Side-chain swaps in a nanobody against a Geoglobus MoaD family protein

A binder for this site on the MoaD family protein from Geoglobus faces a mixed chemical problem. Aliphatic and aromatic side chains on the target's strands lie among charged groups and polar loops, and covering any polar group means displacing the water that solvates it. Structures and outcomes alike come from computer prediction here, with nothing measured at the bench.

Target sequence: MVVIELFATLRERYGKRAEVDARTLEEAVRKACEVFGEEFYREVYEEDGTLRDDRIILINGRNVKDMEKIPELREGDRIAIFPPIAGG

Starting nanobody sequence: QVKLEESGGGLVQAGRSLRLSCAASEHTESLYLMGWFRQAPGKERESVAVILLLDGSTSYADSVKGRFTISRDNAKKTLYLQMNSLKPEDTAVYYCAAITKRRLSSWSWGQGTQVTVSS

Structure prediction before any mutation:
Amino acid sequence: MVVIELFATLRERYGKRAEVDARTLEEAVRKACEVFGEEFYREVYEEDGTLRDDRIILINGRNVKDMEKIPELREGDRIAIFPPIAGG
Amino acid sequence: QVKLEESGGGLVQAGRSLRLSCAASEHTESLYLMGWFRQAPGKERESVAVILLLDGSTSYADSVKGRFTISRDNAKKTLYLQMNSLKPEDTAVYYCAAITKRRLSSWSWGQGTQVTVSS
């Protein structure tokens, strides 16, 4: 199982955390929508399926934007998602 | 770019404690997220702890949970890492890092401070 943790305004709007069985970041986010609500998906992904570039997303503390390829998720992985900076 | 300078590293016996400090200067008013990372010889740099400056909420690597505490001072210009119950596997160069409120997602890094834990 992987854990998705939300912070600040995301936590207030959607909830603190979700635990899901997923092998990819996108699968984890989609399954987390069952906990947080369907609107949560667009906090992370654009309509074309690419990651939004104004979110900070950490997998076990490592920023996904610093990864050449996002690795398969493993049991106990932690995904931290932070809100956009300027409310934009 | 924000300037970050770590201090407080050193040689310490297992089971002991150290407190790392990171002085942030230049453009500090724009800080959004700060953190401590570490890199052991032959390994990738890994996150240890992060703190969101907006509300002080934190996230920790599982390997340090319950032993390490990230915090900042009242003036919000110094980041700390309190490292308790140190183990030999905590041996690494520790880096302070920050992300500013700009839309860039890159970490800005300090130069690092060595922590060596002997058994």
């Amino acid at each position: 199982m992987v854990v998705i943790e939300l912070f600040a305004t995301l936590r207030e709007r959607y909830g603190k955390r979700a635990e899901v069985d997923a092998r990819t970041l996108e699968e984890a986010v989609r399954k987390a929508c069952e906990v947080f609500g369907e609107e949560f998906y667009r906090e992370v992904y654009e309509e074309d399926g690419t990651l939004r570039d104004d979110r900070i997303i950490l997998i076990n503390g490592r920023n996904v934007k610093d990864m050449e390829k996002i690795p398969e998720l493993r049991e106990g992985d932690r995904i931290a998602i932070f809100p956009p900076i300027a409310g934009g | 770019q924000v300037k970050l300078e770590e201090s407080g590293g050193g040689l310490v016996q297992a089971g002991r404690s150290l407190r790392l400090s990171c002085a942030a200067s230049e453009h500090t008013e724009s800080l959004y997220l700060m953190g401590w990372f570490r890199q052991a010889p032959g390994k990738e740099r890994e996150s240890v702890a992060v703190i969101l400056l907006l509300d002080g909420s934190t996230s920790y690597a599982d390997s340090v949970k319950g032993r390490f505490t990230i915090s900042r001072d009242n003036a919000k210009k110094t980041l700390y890492l309190q490292m308790n119950s140190l183990k030999p596997e905590d041996t690494a160069v520790y880096y302070c890092a920050a992300i500013t409120k700009r839309r860039l997602s890159s970490w800005s890094w300090g130069q690092g401070t060595q922590v060596t834990v002997s058994s």

Residues are numbered sequentially along each chain, not by an antibody scheme, and CDR1 to CDR3 are the nanobody's variable loops. Each variant is made from, and compared with, the best design so far, called the baseline. The starting nanobody has no reliable placement on the target.

D55V in CDR2 with W107T in CDR3 leaves predicted binding about the same. The swaps remove a charge and a large aromatic ring, but the nanobody's position stays uncertain, and neither is kept.

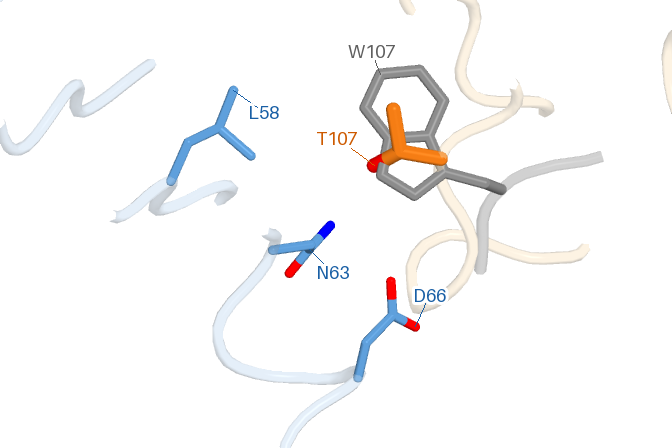
W107T near target Leu58, Asn63 and Asp66, with the old side chain gray, the new one orange and target residues blue, as in all close-ups. In every panel, a dashed line is a polar contact in that particular model; the text counts only contacts that most of the models share.

Pairing I99L with S105Y, both in CDR3, makes no appreciable difference to predicted binding. One swap moves an aliphatic branch and the other adds a phenol ring, without settling how the chains meet. The baseline stands.

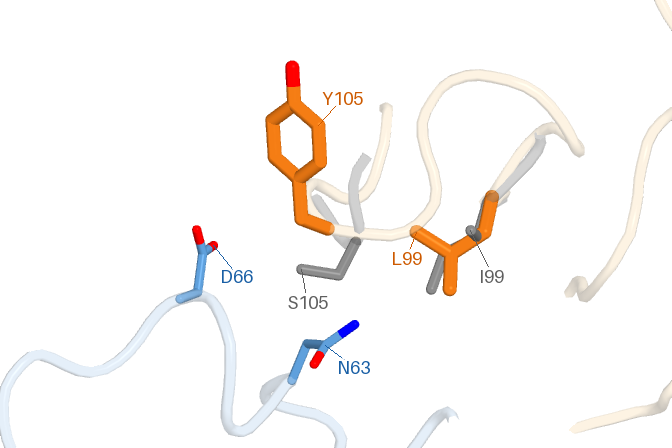
S105Y and I99L near target Asn63 and Asp66, with the old binder laid onto the new pose.

With L33G in CDR1 and L54Q in CDR2, predicted binding is weaker. Both swaps give up hydrophobic surface, but neither design is placed well enough for contacts to explain the loss. The pair is dropped.

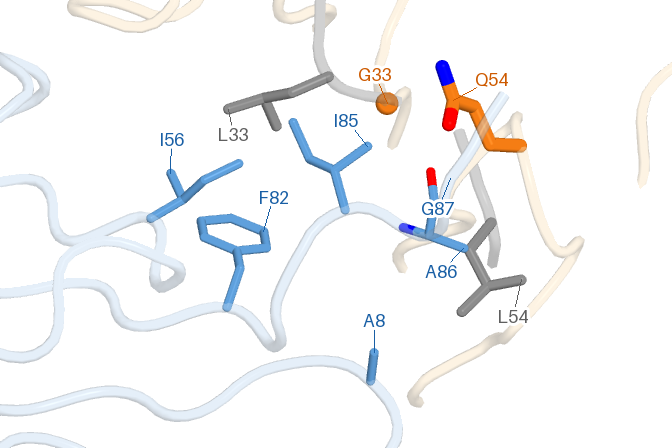
L33G and L54Q with target residues including Ala8, Ile56, Phe82 and Ile85.

L33F and L54V, at the same positions, also weaken predicted binding and are discarded. Keeping both side chains hydrophobic is evidently not enough, although the placement remains doubtful and neither swap can be singled out.

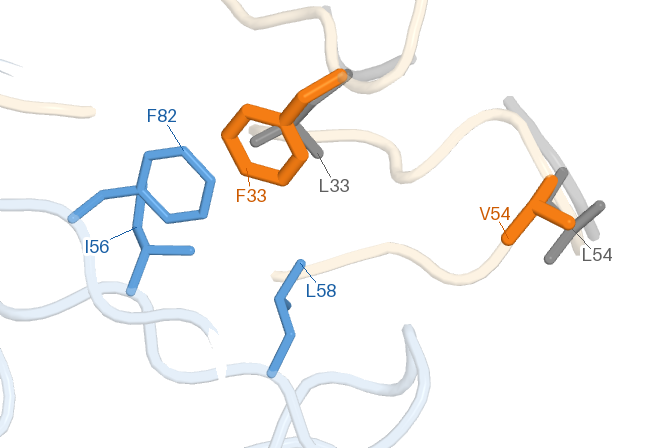
L33F and L54V near target Ile56, Leu58 and Phe82, with the old binder laid onto the new pose.

V50L in CDR2 together with L104T in CDR3 gives stronger predicted binding and becomes the baseline. The nanobody now adopts a credible position. Its Thr104 rests against target Ile56 and Ile85 and forms a backbone hydrogen bond to target Asn63, while its Leu50 only grazes target Leu58. The shorter threonine may let the CDR3 backbone approach the target loop, but the gain belongs to the pair.

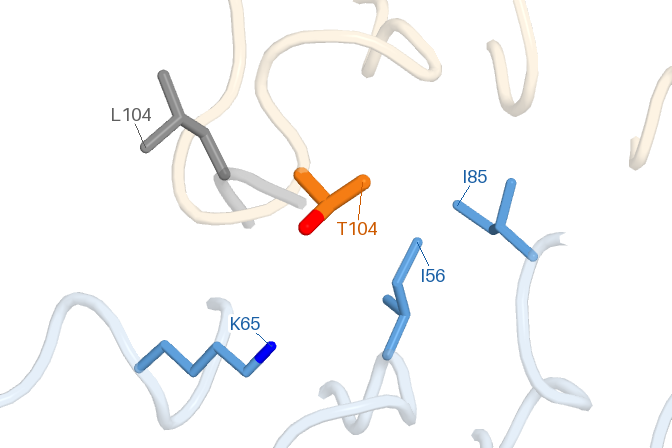
L104T near target Ile56, Lys65 and Ile85, with the old binder laid onto the new pose.

L33N alone makes predicted binding much weaker. In the baseline, binder Leu33 lies against target Phe82; with asparagine, the nanobody can no longer be placed reliably. The two side chains branch alike, which suggests that a polar amide is a poor partner for this aromatic surface. Leucine stays.

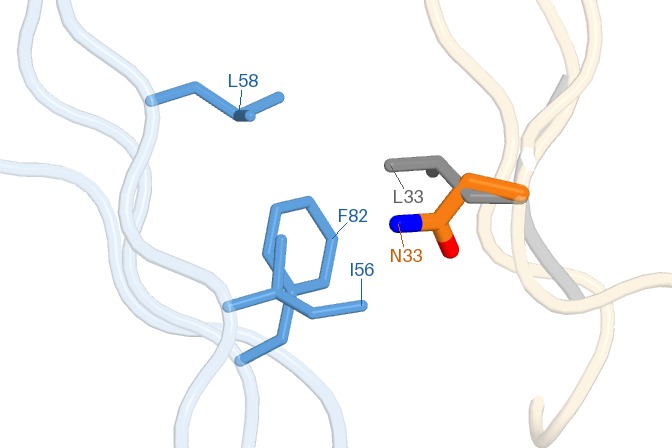
L33N near target Ile56, Leu58 and Phe82, with the variant laid onto the earlier design's pose.

Combining S59Q in CDR2 with I99M in CDR3 strengthens predicted binding, and both are carried forward. Binder Ser59 hydrogen-bonds to target Glu5 and contacts Phe7. The longer glutamine keeps that bond and lies along target Glu5 and Arg78 instead, where a neutral amide plausibly suits neighbors of either charge. Binder Met99 contacts target Ile56, as isoleucine does. Elsewhere, binder Ser47 gains a hydrogen bond to the backbone of target Asn60 and binder Ser57 meets target Phe7, while binder Tyr32 loses its bond to the backbone of target Pro83. Each swap's share of the gain is unknown.

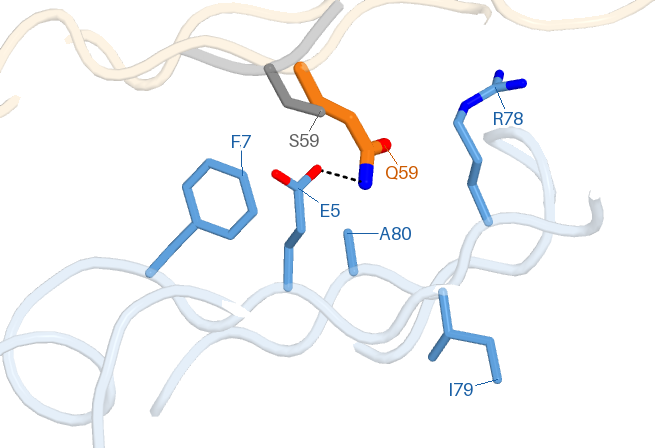
S59Q among target Glu5, Phe7, Arg78, Ile79 and Ala80.

For S105K in CDR3, predicted binding is stronger, and the swap joins the baseline. Serine only brushes target Asn63 and Asp66, whereas lysine reaches far enough to lie against target Lys65 and Asp66. Its length probably helps, as may attraction to the aspartate, although no salt bridge is evident.

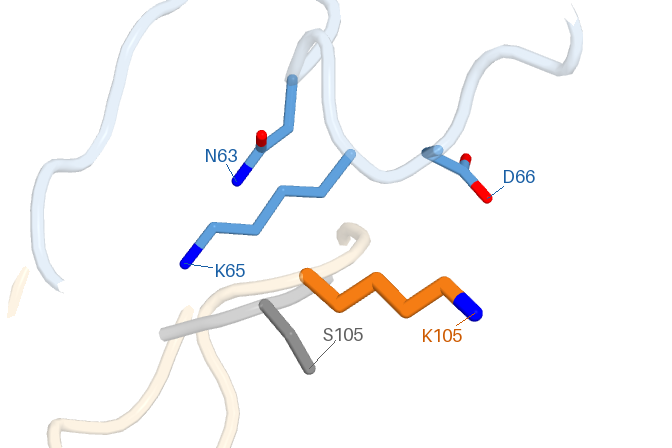
S105K beside target Asn63, Lys65 and Asp66.

S57G in CDR2 yields stronger predicted binding and is retained. Serine sits against target Phe7, while glycine makes only glancing contact with target Phe7 and Arg11. Nearby, however, binder Gln59 gains a hydrogen bond to the backbone of target Ile79. Removing a side chain may give CDR2 the room or flexibility to seat that glutamine better.

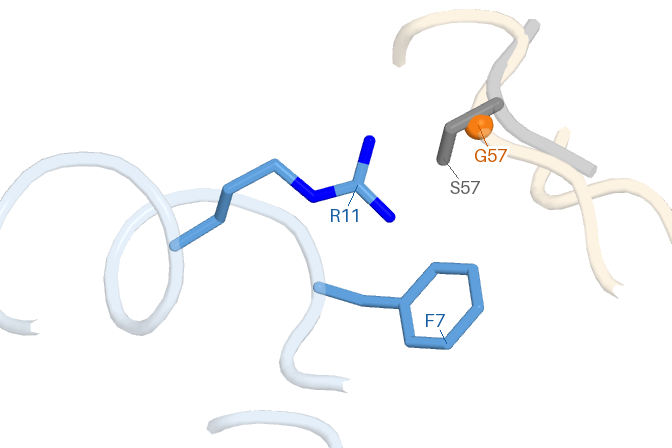
S57G near target Phe7 and Arg11.

With L33V, predicted binding is far weaker, so the baseline is unchanged. Valine still contacts target Phe82, binder Tyr32 gains a hydrogen bond to the backbone of target Pro83, and binder Asp55 settles against target Ala8 and bonds to its backbone. These contacts do not explain the loss. One possibility is that the shorter, beta-branched valine fills the space less well than leucine.

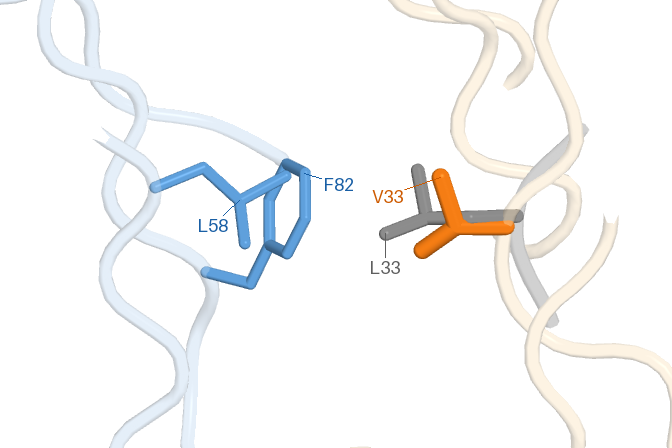
L33V beside target Leu58 and Phe82.

The variant carrying L50F and T104K shows much weaker predicted binding and is set aside. Binder Leu50 skims target Leu58 and Gly61, whereas phenylalanine presses against target Phe7, Leu58, Ala80 and Phe82. Yet binder Lys104 finds no lasting partner, giving up threonine's contact with target Ile56 and its backbone bond to Asn63. Binder Lys105 takes over that bond but leaves target Lys65 and Asp66, and binder Ser47 loses a backbone bond to target Arg78. Either the added bulk or the new charge could be shifting the interface.

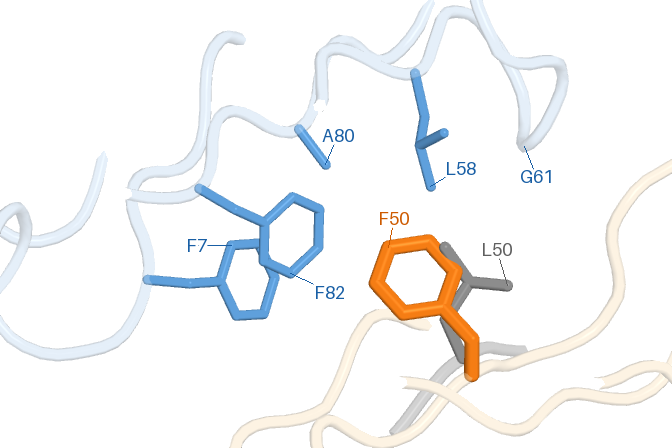
L50F among target Phe7, Leu58, Gly61, Ala80 and Phe82.

K105F weakens predicted binding and is not kept. Where lysine lies along target Lys65 and Asp66, phenylalanine turns to the hydrophobic Ile56 and Ile85, and its backbone bonds to target Asn63. Binder Thr104 loses its hold on target Ile56 and Asn63, and binder Lys101 parts from target Ile85. The ring appears to compete with its own neighbors for a patch they already cover.

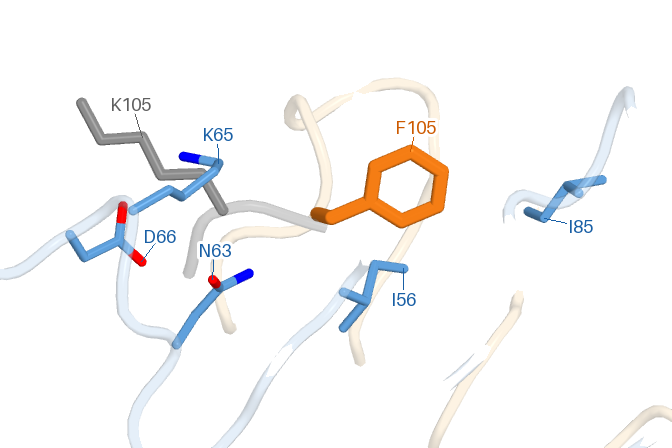
K105F with target Ile56, Asn63, Lys65, Asp66 and Ile85.

When L52R and D55E are made together in CDR2, predicted binding is much weaker. In the baseline, binder Leu52 nestles against target Phe7 and Phe82, and binder Asp55 just reaches target Ala8; the variant has no dependable placement. Putting a charged arginine against aromatic rings in a nonpolar patch is a plausible cause, though the pair does not isolate it. Both swaps are dropped.

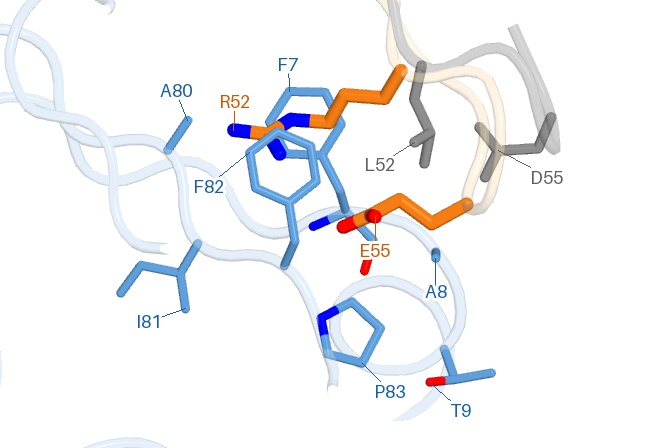
L52R and D55E near target residues including Phe7, Ala8 and Phe82, with the variant laid onto the earlier design's pose.

K101D in CDR3 leaves predicted binding far weaker, and lysine remains. Binder Lys101 lies against target Ile85, probably through its long hydrocarbon stem, while the short aspartate scarcely reaches target Ile85 and Ala86. Binder Met99 and Lys105 pick up contact with target Ile56, and Lys105 bonds to the backbone of target Asp53. However, binder Thr104 loses target Ile56 and Asn63, and binder Gln59 loses its bond to target Ile79. Lost length, reversed charge or both may drive this rearrangement.

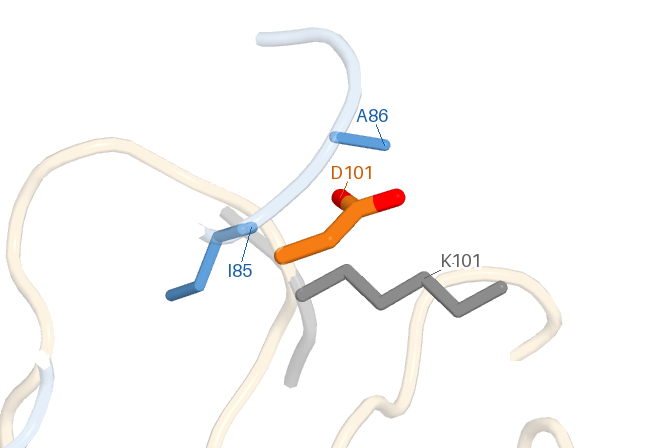
K101D beside target Ile85 and Ala86.

L33H produces much weaker predicted binding and is rejected. With histidine replacing the leucine that meets target Phe82, the nanobody's position becomes uncertain. The flat, polar imidazole seems a poor substitute for an aliphatic side chain, even beside an aromatic partner.

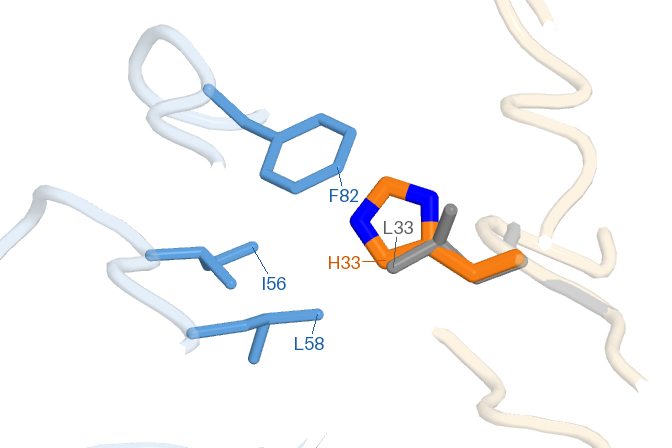
L33H near target Ile56, Leu58 and Phe82, with the variant laid onto the earlier design's pose.

After L52Y, predicted binding is far weaker, and the baseline holds. Tyrosine keeps leucine's contacts with target Phe7 and Phe82 and adds Ala8, whose backbone also gains a hydrogen bond from binder Asp55. Binder Tyr32, though, loses contact with target Phe82, suggesting that the larger ring disturbs the fit around that residue.

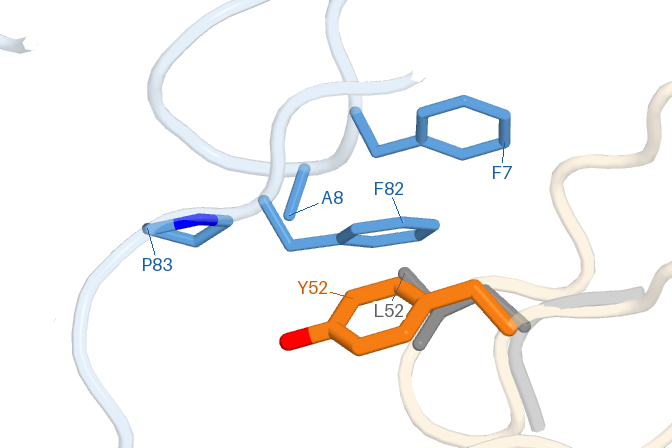
L52Y among target Phe7, Ala8, Phe82 and Pro83.

The best design overall carries V50L, S57G, S59Q, I99M, L104T and S105K. Its predicted binding is far stronger than that of the starting nanobody, and its interface is modelled with confidence.

Final nanobody sequence: QVKLEESGGGLVQAGRSLRLSCAASEHTESLYLMGWFRQAPGKERESVALILLLDGGTQYADSVKGRFTISRDNAKKTLYLQMNSLKPEDTAVYYCAAMTKRRTKSWSWGQGTQVTVSS

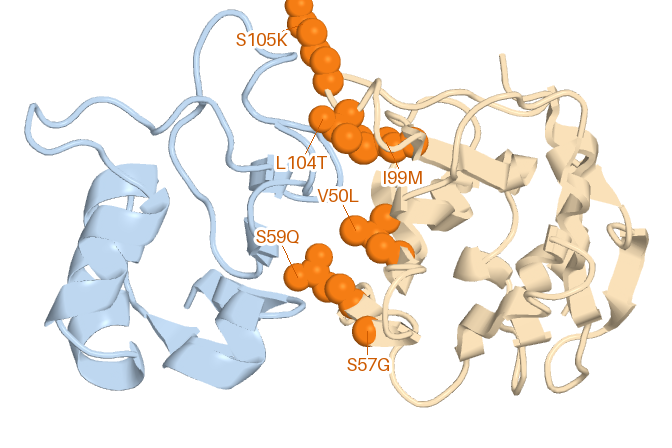
The whole final complex, with the target pale blue, the binder pale orange and side chains that differ from the start as orange spheres.

The predictions favor a binder that covers the target's hydrophobic patch with closely fitted side chains. Binder Leu33 meets target Phe82, binder Leu52 spans Phe7 and Phe82, and binder Tyr32 covers Ile56, Phe82 and Ile85. Leucine is preferred at positions 33 and 52 over every replacement tried. In CDR3, the favored combination is a long lysine at 101 against target Ile85, a compact threonine at 104 by target Ile56 and Asn63, and lysine at 105 along target Lys65 and Asp66. In CDR2, it is leucine at 50, glycine at 57 and glutamine at 59, the last bonding to target Glu5 and the Ile79 backbone. The choices at 50, 59 and 104, like methionine at 99, rest on paired swaps only.

Around this core, binder Phe37 and Trp107 engage target Gly61, and the backbone of binder Ser47 bonds to target Arg78. Binder Lys65 sits near the like charge of target Arg17, a possible liability that is untested. The predictions disfavor polar, shorter or bulkier replacements for Leu33, large ones for Leu52, aspartate at 101 and phenylalanine at 105. They favor preserving the fit around target Phe82 and the CDR3 backbone bond from position 104 over adding contacts that displace them.